# Designing a minibinder for a Pseudomonas DUF2513 domain-containing protein

Target sequence: MRRNKDIALQLLNILAEEPGGFAIQRYELRQEFVNSALSSGLGISDLRRVADYHLHILETAGFVKLTKDEEIKGWSQSDYFQMTWAGHDYLECNSPGYIPEK

Starting binder: SSLFSDEEIDSLASPLQQIIEFVRKNGGSSSDIKQAIRSFMHLIMKLAHENGYSEEEGEDLVEMVLNRVKKQ

Modelled complex:
Amino acid sequence: MRRNKDIALQLLNILAEEPGGFAIQRYELRQEFVNSALSSGLGISDLRRVADYHLHILETAGFVKLTKDEEIKGWSQSDYFQMTWAGHDYLECNSPGYIPEK
Amino acid sequence: SSLFSDEEIDSLASPLQQIIEFVRKNGGSSSDIKQAIRSFMHLIMKLAHENGYSEEEGEDLVEMVLNRVKKQ
């Protein structure tokens, strides 16, 4: 599967819009993405895989932090994602109308 | 499909609606309400896990409960 920058930025934007910077569970993040991409012609299972792939590469890049849900062990869908400082920088630098800071 | 009965969905949706109303009546913000919903959905997933449902079935249950509350 190839990295799609627009999908990665969309997932980061969902996290950035969260009041208080709270962590969001994987299933909620996936559902927000799936709902936005229903017109793509891809099935829900495929869209969930696309979201999971991008969450994984965002995590390995250090743009989001994955925390396992210790109360519901073995269910990756209840794991949490939270924006990092580097994720905010990446989102801001790649947003329309970006103006470099001095 | 009808994996969960209307009675099962309603038994979860009714307490959630009461929680939402309580938070709103006590001056809670939309963010406070969103966090209360998240906590309740996490509890639903935990119950589904403890009762031997699959991950997908737990996710479906959460979605069905949320949809029932939104219609009310």

Nothing here has been tested at the bench: the structures and all changes in binding are computed predictions.

## The target's Trp75 loop and Phe22 patch

What happens when the binder takes His49Tyr in helix 2 and Glu55Val in helix 3? The pair is predicted to diminish binding relative to the parent, the best design so far, which stays unchanged. In the parent, His49 lies against the target's Ile72 and Trp75 and hydrogen bonds to its Lys73 backbone. Glu55 touches the target's Trp75 and Gln77 and bonds to its Ser76 backbone. The mutant cannot be placed reliably, so its contacts are unknown, and either mutation could be responsible.

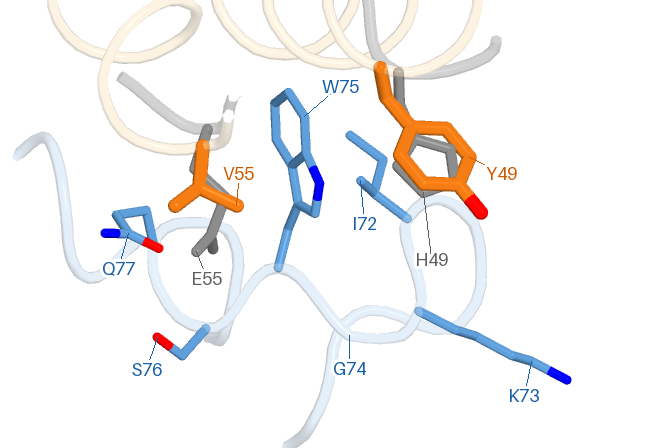
His49Tyr and Glu55Val beside target residues Ile72 to Gln77, with old side chains in gray, new ones in orange and the target's residues in blue. In every panel, a dashed line is a polar contact in that particular model; only those that persist from model to model count as bonds in the text.

How does the binder respond to Ser31Phe in helix 2 with Glu63Ala in helix 3? Together they are predicted to boost binding, and both are carried forward. Ser31 touches the target's Pro19, whereas Phe31 reaches Phe22 too, and the binder's Met41 now meets the target's Tyr27. Position 63 only grazes the target's Gln31 either way. An aromatic ring plausibly suits the nonpolar Pro19 and Phe22 patch, though this step cannot separate the mutations.

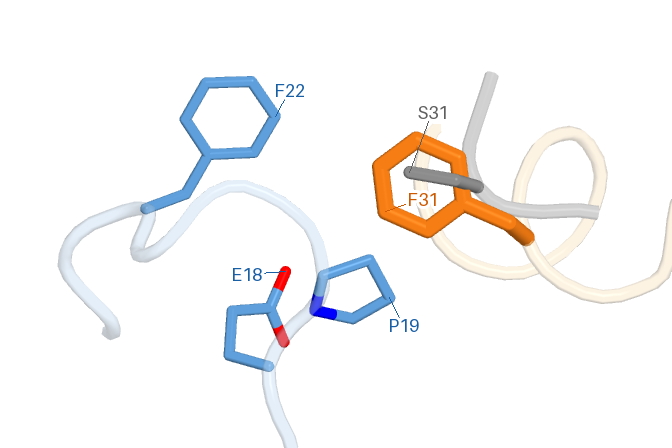
Ser31Phe beside the target's Glu18, Pro19 and Phe22.

What about Ala48Leu in helix 2 and Ser54Thr in the following loop? This combination is predicted to be advantageous and becomes the parent. Like alanine, the binder's Leu48 rests against the target's Trp75, but it offers the ring more nonpolar surface. Position 54 just brushes Trp75 before and after. The binder's Met45 gains contact with the target's Gln77 and Ser78, while Arg38 fits less closely against the target's Glu28. A snugger fit around the loop may explain the gain, whichever mutation supplies it.

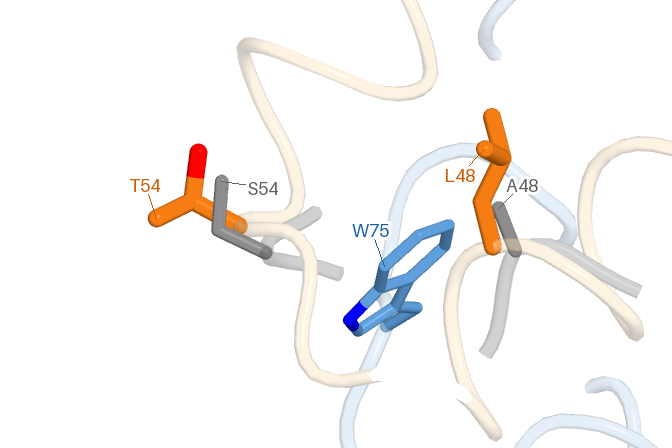
Ala48Leu and Ser54Thr with the target's Trp75.

What does Glu55Trp do on its own? It is predicted to diminish binding and is dropped. The parent's Glu55 hydrogen bonds to the target's Ser76 side chain and to the backbone of Ser76 and Gln77. Tryptophan still touches Trp75 and Gln77, but keeps only the bond from its own backbone to Gln77. The binder also loses Met41's contact with Tyr27 and Lys46's salt bridge to the target's Glu71. Bulk seems a poor substitute for a carboxylate that accepts hydrogen bonds from this loop.

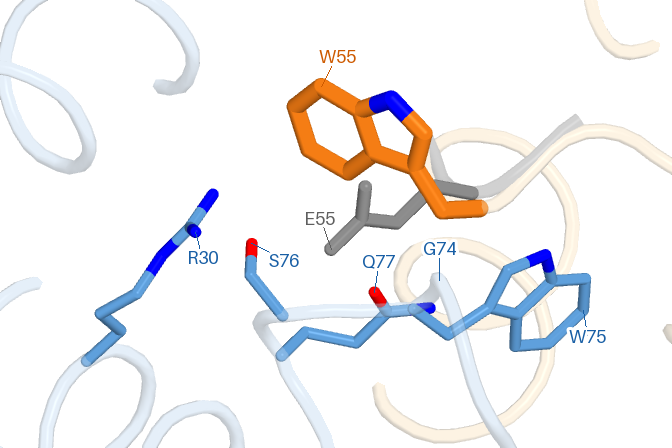
Glu55Trp near the target's Arg30 and Gly74 to Gln77.

## Around the target's Asp69, Tyr27 and Gln77

Does His42Tyr, in helix 2, make a difference? It is predicted to be tolerated, with essentially no change, so the parent keeps histidine. His42 hydrogen bonds to the target's Asp69 and touches its Glu71 and Ile72. Tyrosine bonds to both acids and still meets Ile72. Either polar ring appears to suit this acidic stretch, and an added hydrogen bond need not bring a gain.

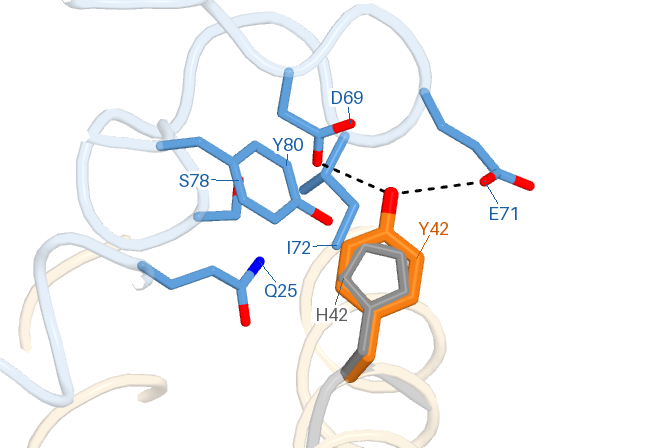
His42Tyr near the target's Asp69, Glu71 and Ile72.

How does Val62Glu fare in helix 3? This mutation is predicted to be damaging and is set aside. Both side chains touch the target's Tyr27, but with glutamate the binder's Met41 and Met45 lose that ring, and Met45 also leaves the target's Gln77. Compact valine probably fits this nonpolar cluster better than a longer, charged side chain.

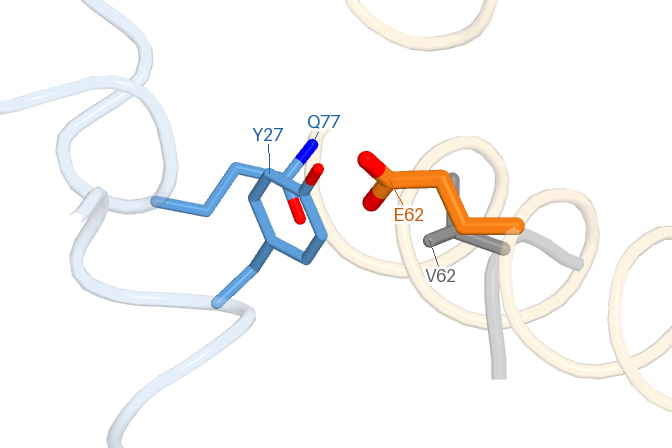
Val62Glu with the target's Tyr27 and Gln77.

What follows from Gly58Ser, also in helix 3? The model expects a boost in binding, and Ser58 joins the parent. Glycine hardly reaches the target's Trp75 and Gln77, whereas serine sits against Trp75 and hydrogen bonds to Gln77. A small polar side chain apparently fills the gap well, even though the binder's Met45 and Leu48 lose contact with Trp75, and His42 with the target's Ile72.

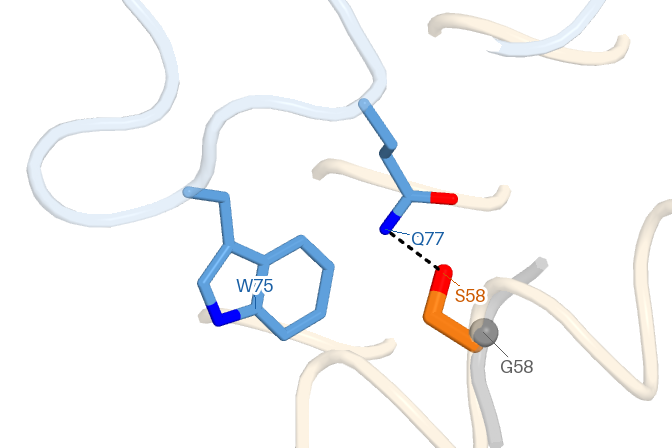
Gly58Ser beside the target's Trp75 and Gln77.

What is the effect of His49Ile together with Asp60Glu in helix 3? They are predicted to diminish binding sharply, and neither is kept. Ile49 touches the target's Gly74 and Trp75 but gives up histidine's contact with Ile72 and its bond to the Lys73 backbone. Glu60 scarcely reaches the target's Arg48, with which Asp60 forms a salt bridge. The binder's His42 shifts from Glu71 toward the target's Gln25 and Trp75, and Met41 leaves Tyr27. Each mutation removes a polar link, so both may contribute.

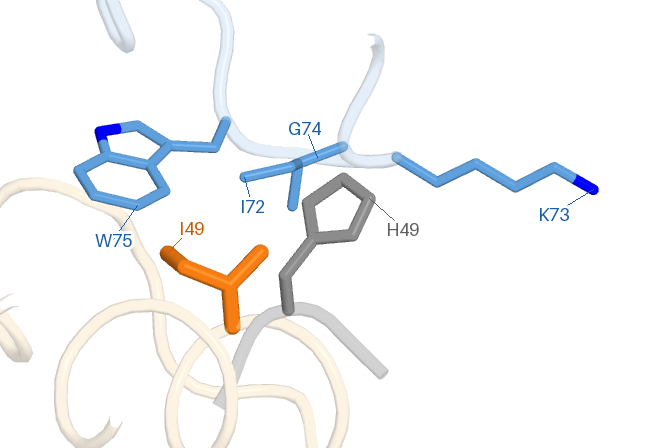
His49Ile beside the target's Ile72, Lys73, Gly74 and Trp75.

Where do Met41Arg in helix 2 and Val62Trp lead? The prediction is that they are damaging, so the parent stands. Both positions still touch the target's Tyr27, and Arg41 adds a hydrogen bond to its Gln77. However, the binder's Met45 trades the target's Tyr27, Gln77 and Ser78 for Trp75. The larger side chains may crowd the cluster, a cost that a new salt bridge from the binder's Lys34 to the target's Glu28 does not offset.

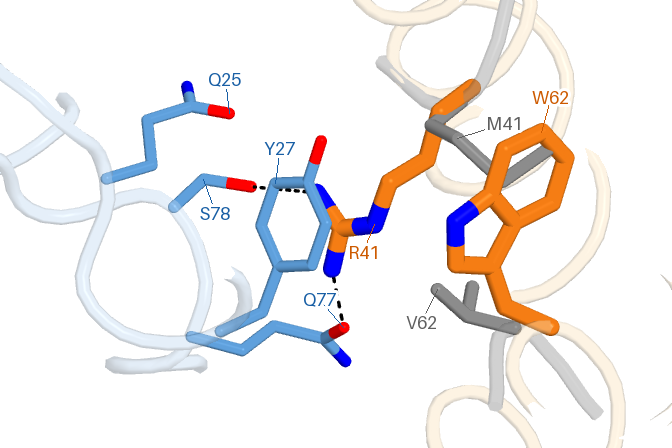
Met41Arg and Val62Trp near the target's Gln25, Tyr27, Gln77 and Ser78.

## The binder's helices and connecting loop

Does Tyr53Glu, in the loop between helices 2 and 3, matter? It is predicted to leave binding about the same and is not adopted. Either residue makes only glancing contact with the target's Trp75, which probably explains why such different chemistry has so little effect.

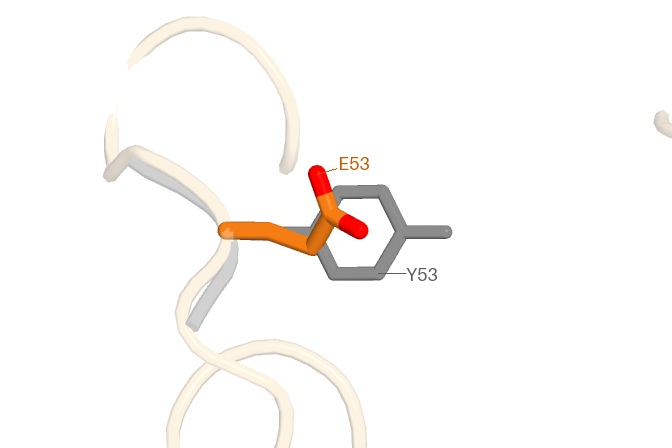
Tyr53Glu, with no target residue close enough to be drawn.

How do Glu55Pro and Glu59Ile behave in helix 3? This step is predicted to be severely damaging and is discarded. Pro55 still touches the target's Trp75 but loses the hydrogen bonds to Ser76 and Gln77. Ile59 lies against the target's Tyr27 and Gln77, without glutamate's salt bridge to Arg30. The binder's Ser58 also loses its bond to Gln77, and Met41 its contact with Tyr27. Removing both carboxylates likely costs important polar anchors, and proline may also disturb the helix.

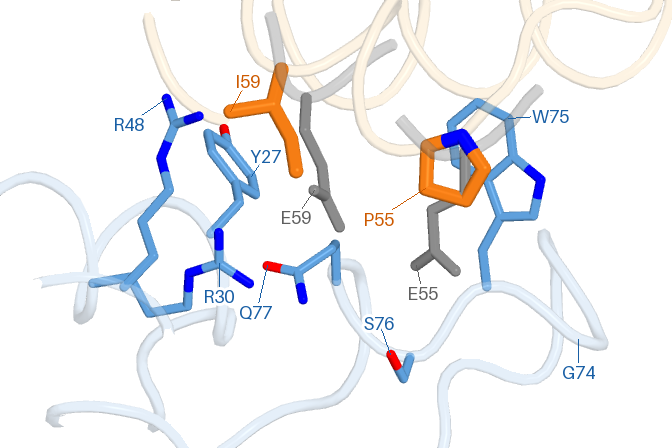
Glu55Pro and Glu59Ile near the target's Tyr27, Arg30, Arg48 and Gly74 to Gln77.

And Ile33Val, in helix 2? This mutation is predicted to be tolerated without any real gain, and isoleucine stays. Neither side chain makes lasting contact with the target, so trimming a methyl group here plausibly leaves the interface undisturbed.

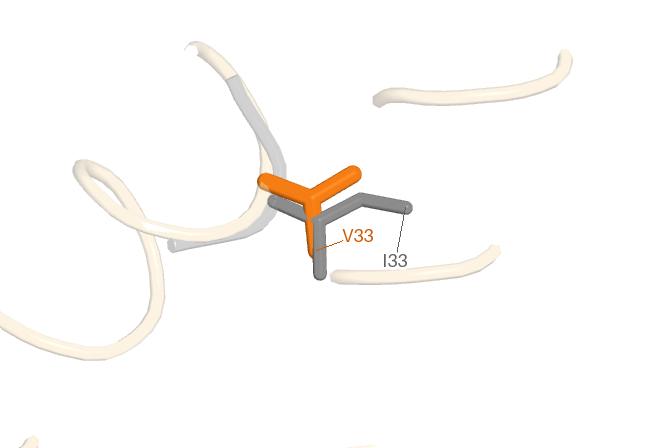
Ile33Val, with no target residue near enough to appear.

What does His49Asp do alone? Binding is predicted to diminish, and the parent retains His49. Aspartate still touches the target's Ile72 and Trp75 but loses the hydrogen bond to its Lys73 backbone, while the binder's Met41 again leaves Tyr27. Histidine seems to combine ring packing with a well-placed hydrogen bond, which neither aspartate nor the earlier isoleucine reproduces.

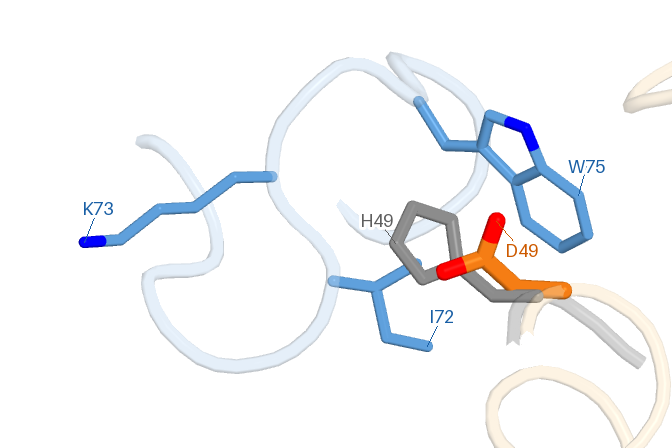
His49Asp beside the target's Ile72, Lys73 and Trp75.

## The target's arginines and neighbouring surfaces

What comes of Glu59Asp, which shortens a helix 3 side chain? It is predicted to be advantageous and passes into the parent. Asp59 keeps the salt bridge to the target's Arg30 and hydrogen bonds to Gln77, which glutamate merely touches. Its backbone also bonds to the target's Arg48, and the binder's Leu48 regains Trp75. The shorter acid may let the helix settle more closely while preserving the charge pairing.

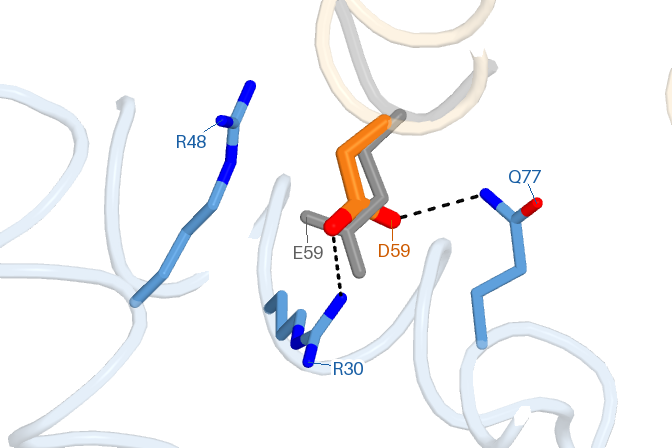
Glu59Asp with the target's Arg30, Arg48 and Gln77.

What if the acids trade places, through Glu55Asp and Asp59Glu? The swap is predicted to diminish binding greatly and is not kept. Asp55 hydrogen bonds to the target's Trp75 instead of Ser76 and Gln77. Glu59 forms salt bridges with the target's Arg30 and Arg48 but loses the Gln77 bond. The binder's His42 moves from the target's Asp69 and Glu71 toward Gln25 and Tyr27, and Met41 loses Tyr27. Net charge is unchanged, so reach appears to matter. Some loss is expected from undoing the previous step, which leaves Asp55's share uncertain.

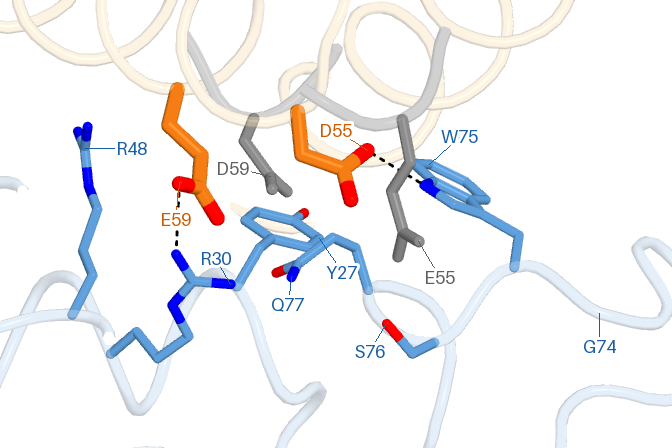
Glu55Asp and Asp59Glu near the target's Tyr27, Arg30, Arg48 and Gly74 to Gln77.

How does the binder take Arg38Asn in helix 2 with Glu55Leu? These mutations are predicted to be highly damaging, and the parent remains. Arg38 forms salt bridges with the target's Glu18 and Glu28, whereas neutral Asn38 touches its Gln25 and hydrogen bonds to Tyr27. Leu55 meets the target's Trp75 and Gln77 without glutamate's hydrogen bonds, and the binder's Phe31 slips off Pro19. Polar anchors disappear from both helices, and either loss could matter.

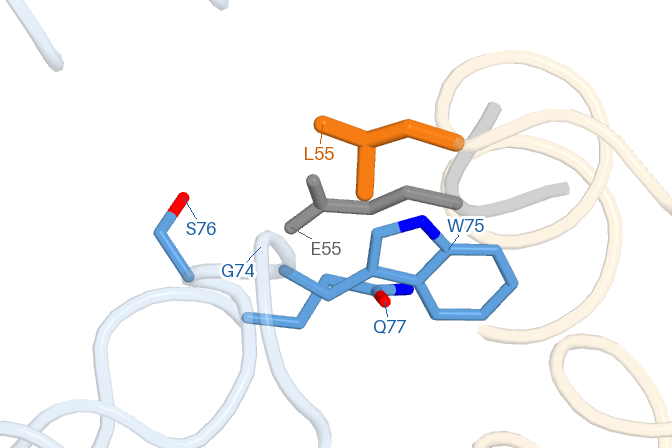
Glu55Leu beside the target's Gly74, Trp75, Ser76 and Gln77.

## What this target wants from a binder

The best design carries Ser31Phe, Ala48Leu, Ser54Thr, Gly58Ser, Glu59Asp and Glu63Ala. It is predicted to bind far better than the starting binder, with a confidently modelled interface.

Final binder: SSLFSDEEIDSLASPLQQIIEFVRKNGGSSFDIKQAIRSFMHLIMKLLHENGYTEEESDDLVAMVLNRVKKQ

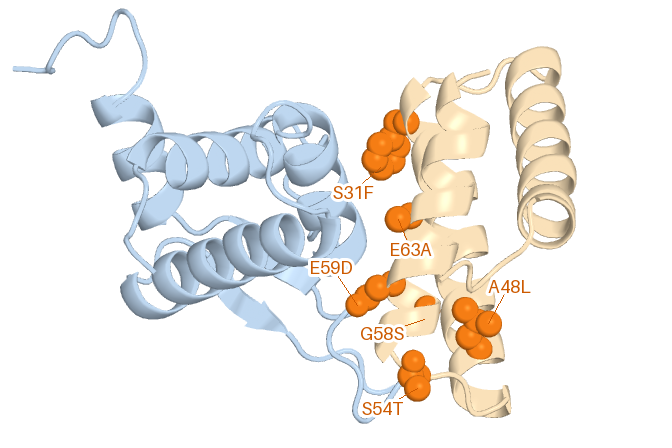
The whole final complex, with the target pale blue, the binder pale orange and side chains that differ from the start as orange spheres.

Along the target's Ile72 to Gln77 loop, the predictions favor precisely placed hydrogen bonds: histidine at binder position 49, glutamate at 55 and small, polar serine at 58. Nonpolar Leu48 covers the target's Trp75 and aromatic Phe31 its Pro19 and Phe22, although each arrives with a second mutation. Around the target's Tyr27, the favored side chains are nonpolar and of moderate size, namely Met41, Met45 and Val62.

The predictions also favor matched charges. The binder's Asp59 and Asp60 face the target's Arg30 and Arg48, while its Lys34, Arg38 and Lys46 pair with target glutamates. Binder position 42 accepts histidine or tyrosine, and positions 33 and 53 tolerate the mutations tried.

The models argue against adding charge or bulk around the target's Tyr27, replacing the binder's His49 or Glu55, and treating aspartate and glutamate as interchangeable. Every design that replaces Glu55 is predicted to bind less well, though only tryptophan is tried alone.